The starting design was an 86-residue helical minibinder set against small ribosomal subunit protein bS18 from Lentisphaerota (the target sequence may be just one domain). All structures and binding outcomes here were computed, and none was observed in an experiment.

Target: MKPANPRRRRRKVVREKACRLCENQIFQIDFKDVELLNRYTTEGGKILPRRITGNCSKHQKLLATAVKRARILALVL

Starting design: SADRRRLMAYIAKIVPLVAKRLRKKGKSKGQTKMAGNDVTDVITADYDNGLITLDELEAIVNLIDNGDDDDAMDAFIALMKAVANQ

The binder sat along a target helix, with its Val18, Val39, Val42 and Phe76 gathered around target Ile72. On binder helix 2, Asp38, Asp41 and Asp46 formed salt bridges with target Arg71, Lys68 and Arg69, respectively. Leu22 and Lys25 of helix 1 rested against target Ala74. From helix 4, Ile77 met target Leu73, while Lys81 and Ala84 lay against Phe31 in a target loop. This design served as the first lead.

## Design 1

V18A, D41A and A84I together made binding less likely, by the model. Val18 had touched target Ile72, Asp41 had paired with target Lys68, and Ala84 had met target Phe31. No reliable pose emerged, but the alanines presumably gave up packing and a salt bridge, while isoleucine may have crowded the loop.

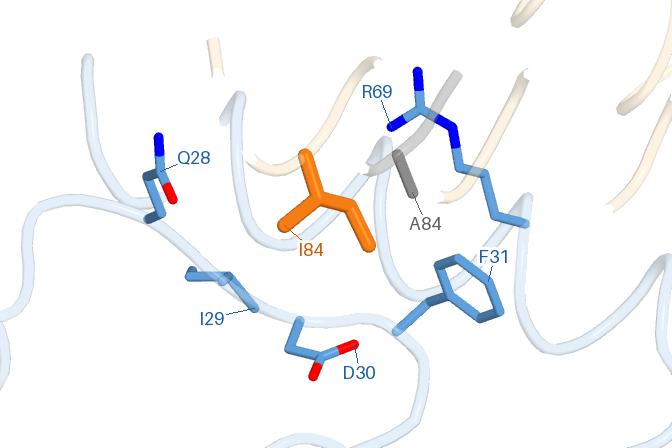
A84I near target Phe31 and Arg69, with the old side chain gray, the new one orange and target residues blue. Throughout, dashed lines are the polar contacts of just the one model drawn; only those that persist from model to model count as bonds in the text.

## Design 2

With K27I, F76I and M80D, the model rated the binder far less likely to bind and could not settle its position. Phe76 had covered target Ile72, whereas Lys27 and Met80 had only grazed the target. Losing the aromatic ring or putting a charge near hydrophobic target Leu73 could each have hurt.

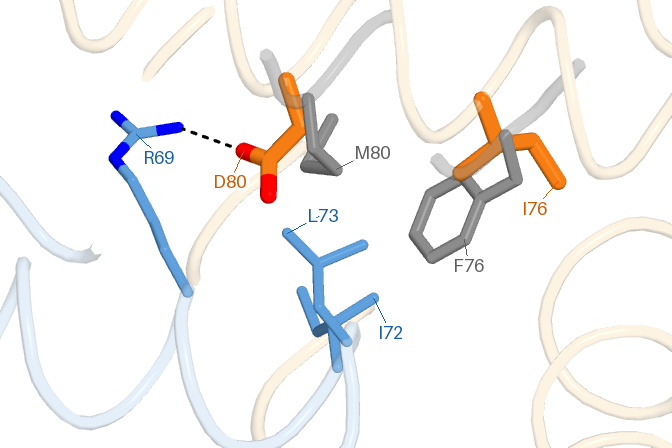
M80D and F76I beside target Arg69, Ile72 and Leu73.

## Design 3

Combining D38Q, F76L and A84E sharply lowered the predicted chance of binding. The new contacts were uncertain, but neutral glutamine could not have kept the salt bridge to target Arg71. Leucine also offered target Ile72 less surface, and glutamate brought charge to a position that had faced target Phe31.

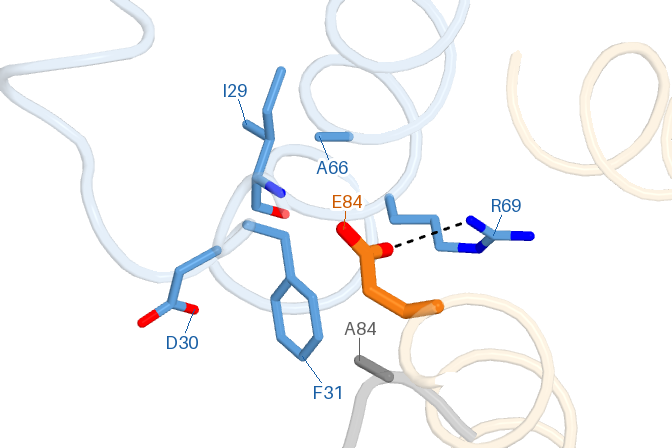
A84E with target Asp30, Phe31 and Arg69.

## Design 4

V42Q alone left the design far less likely to bind, by the model, with no dependable pose. Val42, on helix 2, had nestled among target Lys68, Arg69 and Ile72. Lysine and arginine have greasy stems beneath their charged tips, so this spot probably suited compact valine better than a longer, polar side chain.

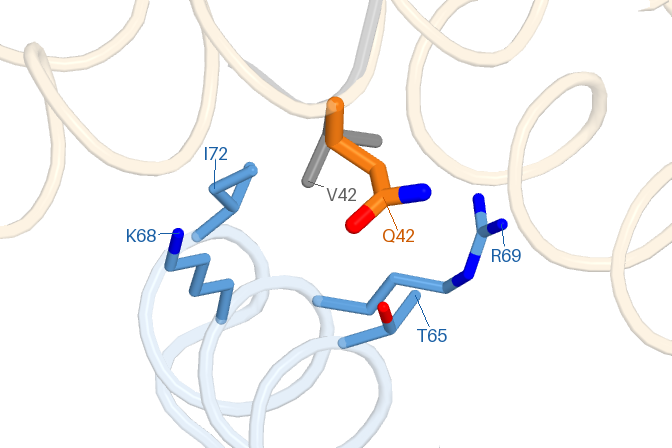
V42Q laid onto the earlier pose, among target Thr65, Lys68, Arg69 and Ile72.

## Design 5

The model judged V18L, V39F and D46E far less likely to bind. Both valines had bordered target Ile72, and Asp46 had paired with target Arg69. Each mutation kept the general chemistry but added size, which suggested crowding, although there was no trustworthy placement to confirm it.

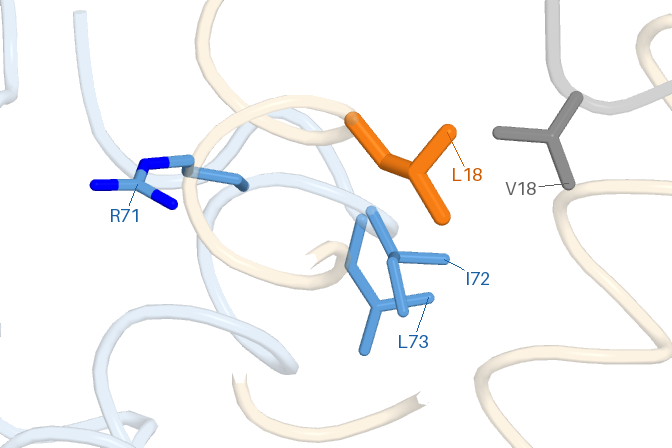
V18L overlaid on the earlier pose, near target Arg71, Ile72 and Leu73.

## Design 6

P16A, in helix 1, made predicted binding less likely. Pro16 had no stable contact with the target, and the variant could not be placed reliably. Alanine usually suits a helix better than proline, and the contacts did not explain this loss.

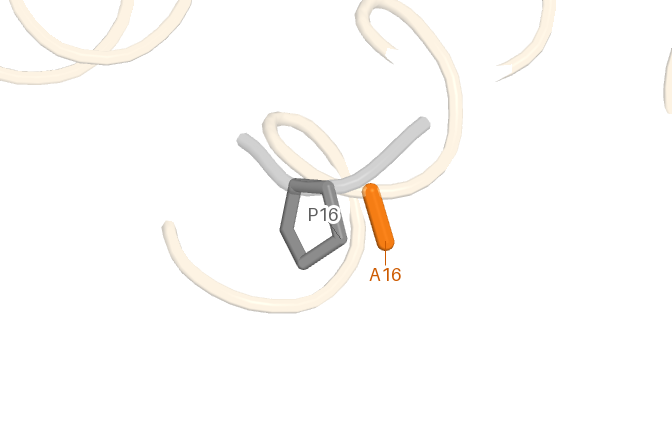
P16A, with no target residue close enough to draw.

## Design 7

After L22S, D38E and F76E, binding was much less likely in the model, and the pose was unresolved. Leu22 and Phe76 had supplied hydrophobic surface to target Ala74 and Ile72, which polar replacements probably could not match. Glu38 kept the charge that had attracted target Arg71, on a longer arm.

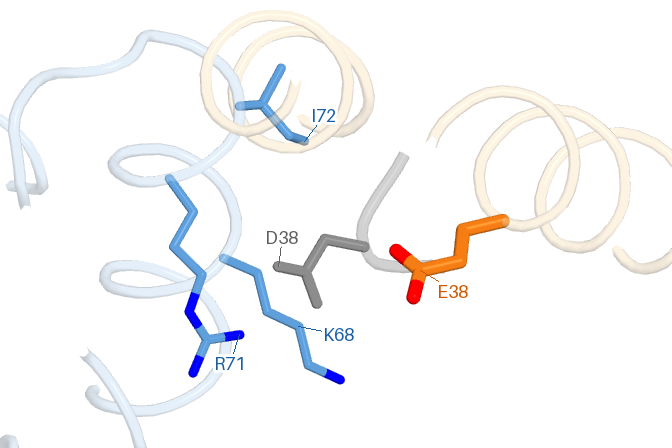
D38E placed on the earlier pose, beside target Lys68, Arg71 and Ile72.

## Design 8

K81M, in helix 4, made the design more likely to bind, by the model. Lys81 had touched target Phe31, and methionine reached both Phe31 and target Lys32. An uncharged, flexible chain plausibly suited an aromatic ring with a positive neighbor.

Elsewhere, binder Arg21 gained a hydrogen bond to the backbone of target Leu73 and Met80 settled against target Arg69, while binder Ile77 lost its contact with Leu73. This became the current lead.

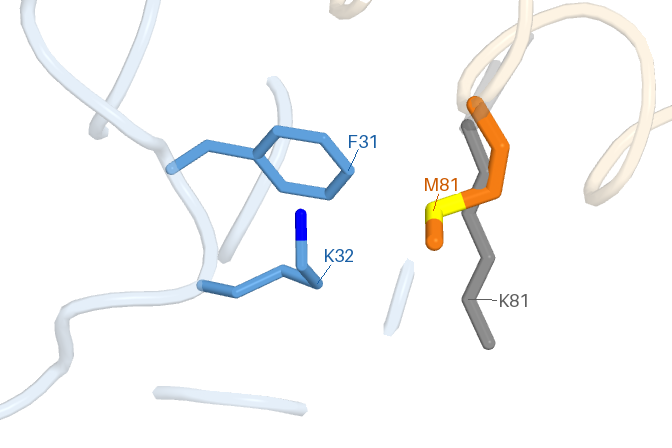
K81M beside target Phe31 and Lys32.

## Design 9

Adding Q31I, D38Q and V42F to the current lead made modelled binding far less likely. Binder Gln31 had only brushed target Leu77, but Asp38 had paired with target Arg71 and Val42 had fitted against target Lys68 and Arg69. Lost charge and excess bulk were plausible causes, with no firm pose to check.

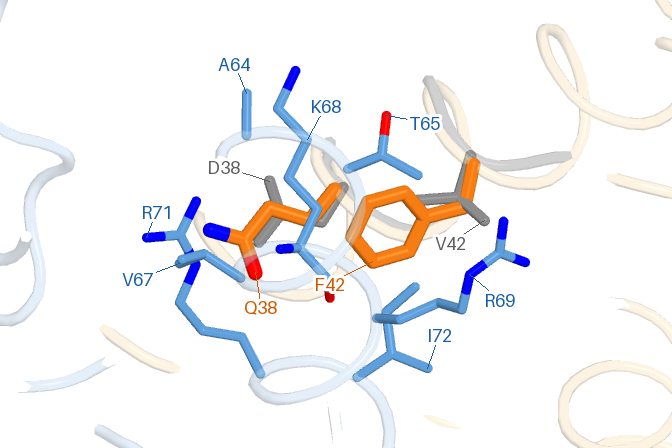
V42F and D38Q laid onto the earlier pose, near target Lys68, Arg69, Arg71 and Ile72.

## Design 10

D41E, M80E and V83W caused a large drop in the computed likelihood of binding, and no clear arrangement emerged. Asp41 had paired with target Lys68, while Met80 leaned on target Arg69 and Val83 skimmed it. Glutamates might seem natural partners here, but their geometry or the bulky tryptophan may have outweighed any attraction.

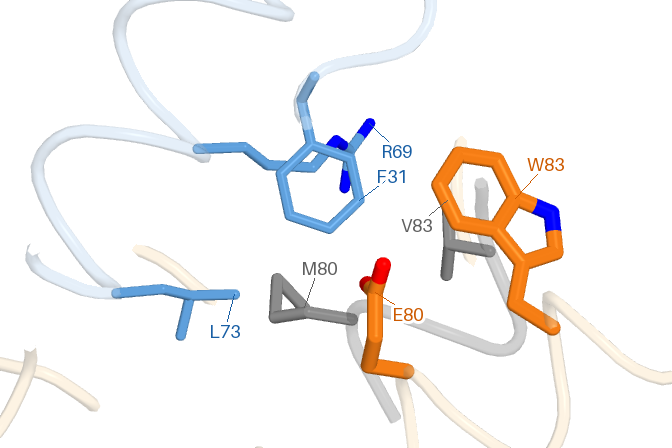
M80E and V83W overlaid on the earlier pose, with target Phe31, Arg69 and Leu73.

## Design 11

A design carrying R21I, V42I and D46E was predicted to be far less likely to bind. Its contacts were undetermined, but an isoleucine side chain could not have replaced Arg21's hydrogen bond to the target backbone. The other mutations each added a carbon beside target Arg69, where space may have been tight.

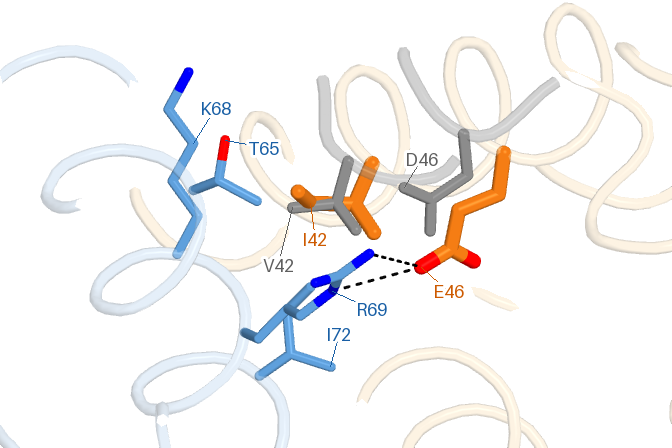
V42I and D46E with target Thr65, Lys68, Arg69 and Ile72.

## Design 12

L22F, V42E and M73Q came out far less likely to bind, by the model, and gave no credible pose. Leu22 had rested on target Ala74, and binder Met73 had lightly touched target Leu73. Glu42 complemented target Lys68 and Arg69 in charge, but probably sacrificed valine's fit against their stems.

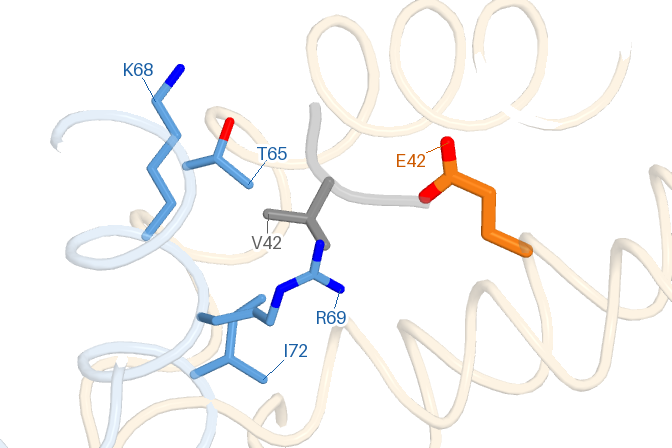
V42E placed on the earlier pose, among target Thr65, Lys68, Arg69 and Ile72.

## Design 13

With V42F, D46S and V83L, the predicted chance of binding fell steeply. All the original residues had bordered target Arg69, Val83 only faintly. The new placement was uncertain, but serine removed a salt-bridging charge and phenylalanine may have overfilled valine's space.

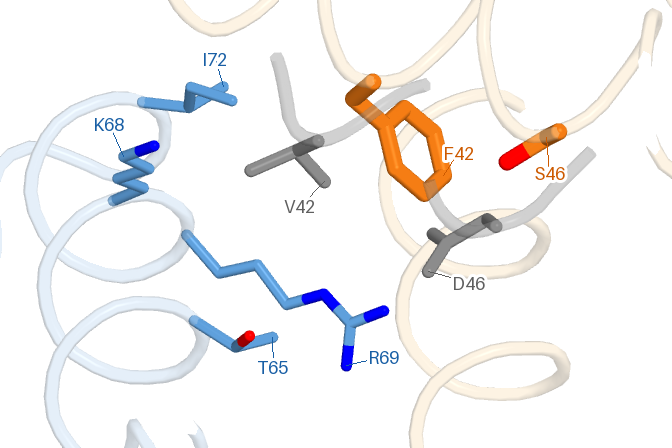
V42F and D46S near target Thr65, Lys68, Arg69 and Ile72.

## Design 14

On its own, V18L made the binder less likely to bind, by the model. Valine had sat against target Ile72, which the larger leucine hardly reached. Binder Arg21 lost its backbone hydrogen bond, and Lys25 and Met80 lost their packing. Binder Ile77 regained target Leu73 and Asn85 hydrogen-bonded to target Lys32, apparently without making up the difference.

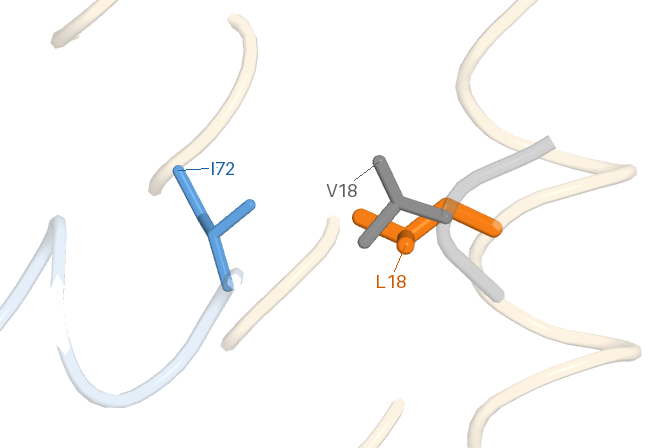
V18L beside target Ile72.

## Design 15

D68K, A75R and M80Q together raised the modelled likelihood of binding. Met80 had lain against target Arg69, and glutamine kept that contact, added a hydrogen bond to it and reached target Leu73. Binder positions 68 and 75 had no lasting target contact before or after. The amide was the most visible explanation, though its effect was not isolated. All three mutations entered the current lead.

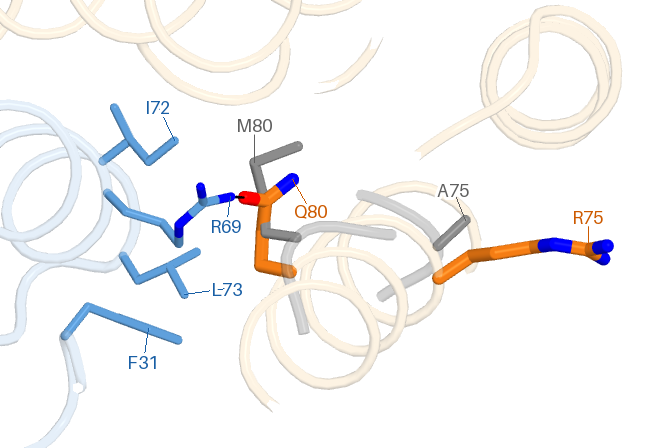
M80Q and A75R with target Phe31, Arg69, Ile72 and Leu73.

## Design 16

A82S left the design about as likely to bind as before, by the model. Neither residue at this helix 4 position engaged the target steadily, so the added hydroxyl probably had little to affect. The current lead kept alanine.

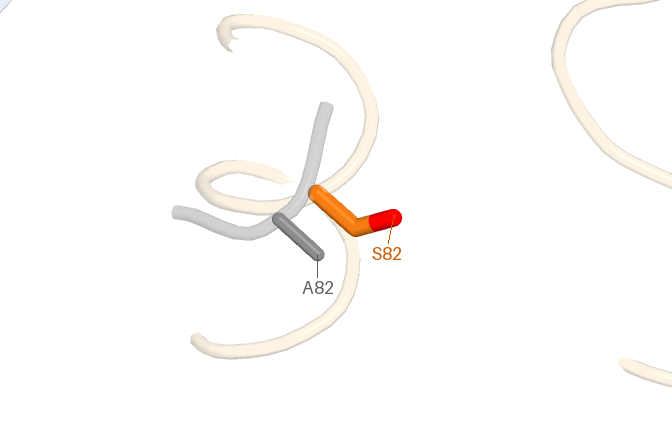
A82S, with no target residue near enough to show.

## Design 17

K29E, combined with the reversions Q80M and M81K, lowered the predicted likelihood of binding. Position 29 stayed off the interface, but position 80 lost its hydrogen bond to target Arg69 and position 81 lost target Lys32. Binder Phe76 also left target Leu73. Renewed contacts from binder Asp38 and Val42 to target Ile72, and from Ile77 to Leu73, apparently did not compensate.

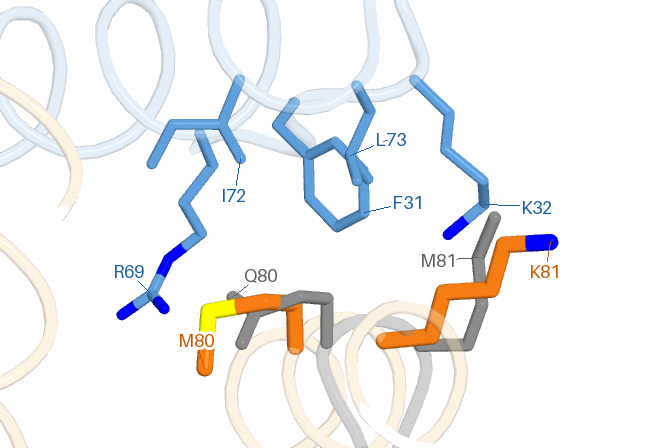
Q80M and M81K near target Phe31, Lys32, Arg69 and Leu73.

## Design 18

With P16A, K24R and T44I, the model found binding more likely, and all three were kept. None of these positions contacted the target steadily before or after, yet the pose shifted. Binder Arg21 hydrogen-bonded to the backbone of target Val76, and Leu22 moved from target Ala74 to Leu75 and Val76. Binder Val18 left target Ile72, and Lys25 left Ala74. The benefit was presumably indirect and could not be assigned to one mutation, particularly as P16A alone had hurt the starting design.

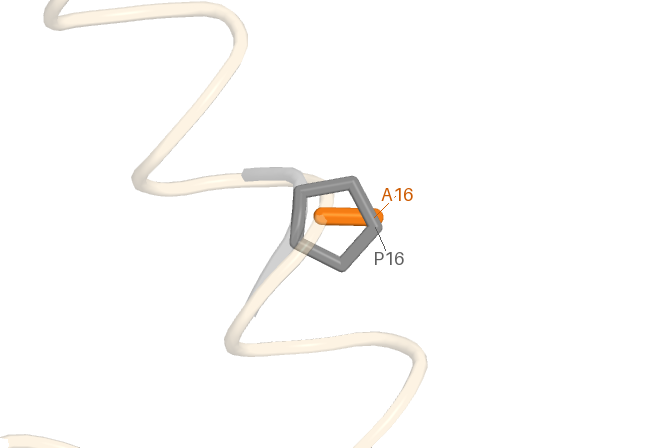
P16A, with the old binder laid onto the new pose and no target residue close enough to draw.

## The overall picture

Design 18 was the best overall, with a confidently predicted interface, and was far more likely to bind than the start, by the model. It carried P16A, K24R, T44I, D68K, A75R, M80Q and K81M.

Final design: SADRRRLMAYIAKIVALVAKRLRRKGKSKGQTKMAGNDVTDVIIADYDNGLITLDELEAIVNLIDNGKDDDAMDRFIALQMAVANQ

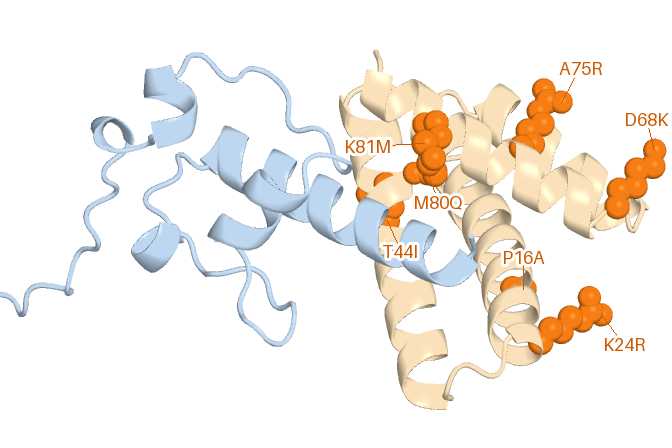
The final complex, with the target pale blue, the binder pale orange and side chains that differ from the start as orange spheres.

The predictions favored hydrophobic cover for the target's C-terminal stretch: binder Val39, Val42 and Phe76 around target Ile72, and binder Leu22, Met73 and Ile77 along target Leu73 to Leu77. Binder Arg21 and Lys25 added hydrogen bonds to the backbone at that end. Alongside, the favored pattern was short acids at binder positions 38, 41 and 46, facing target Arg71, Lys68 and Arg69.

On helix 4, the predictions preferred methionine at 81 against target Phe31, the only gain traced to a single mutation. Neutral glutamine at 80 and small alanine at 84 were also favored, though on evidence from combined mutations.

The clearest things to avoid, by the model, were glutamine in place of compact Val42 and, in the earlier pose, leucine at 18. The combined mutations also argued against other larger residues at 42, lengthening or neutralizing the aspartates, removing the ring at 76, and placing an acid at 80, even with a target arginine nearby.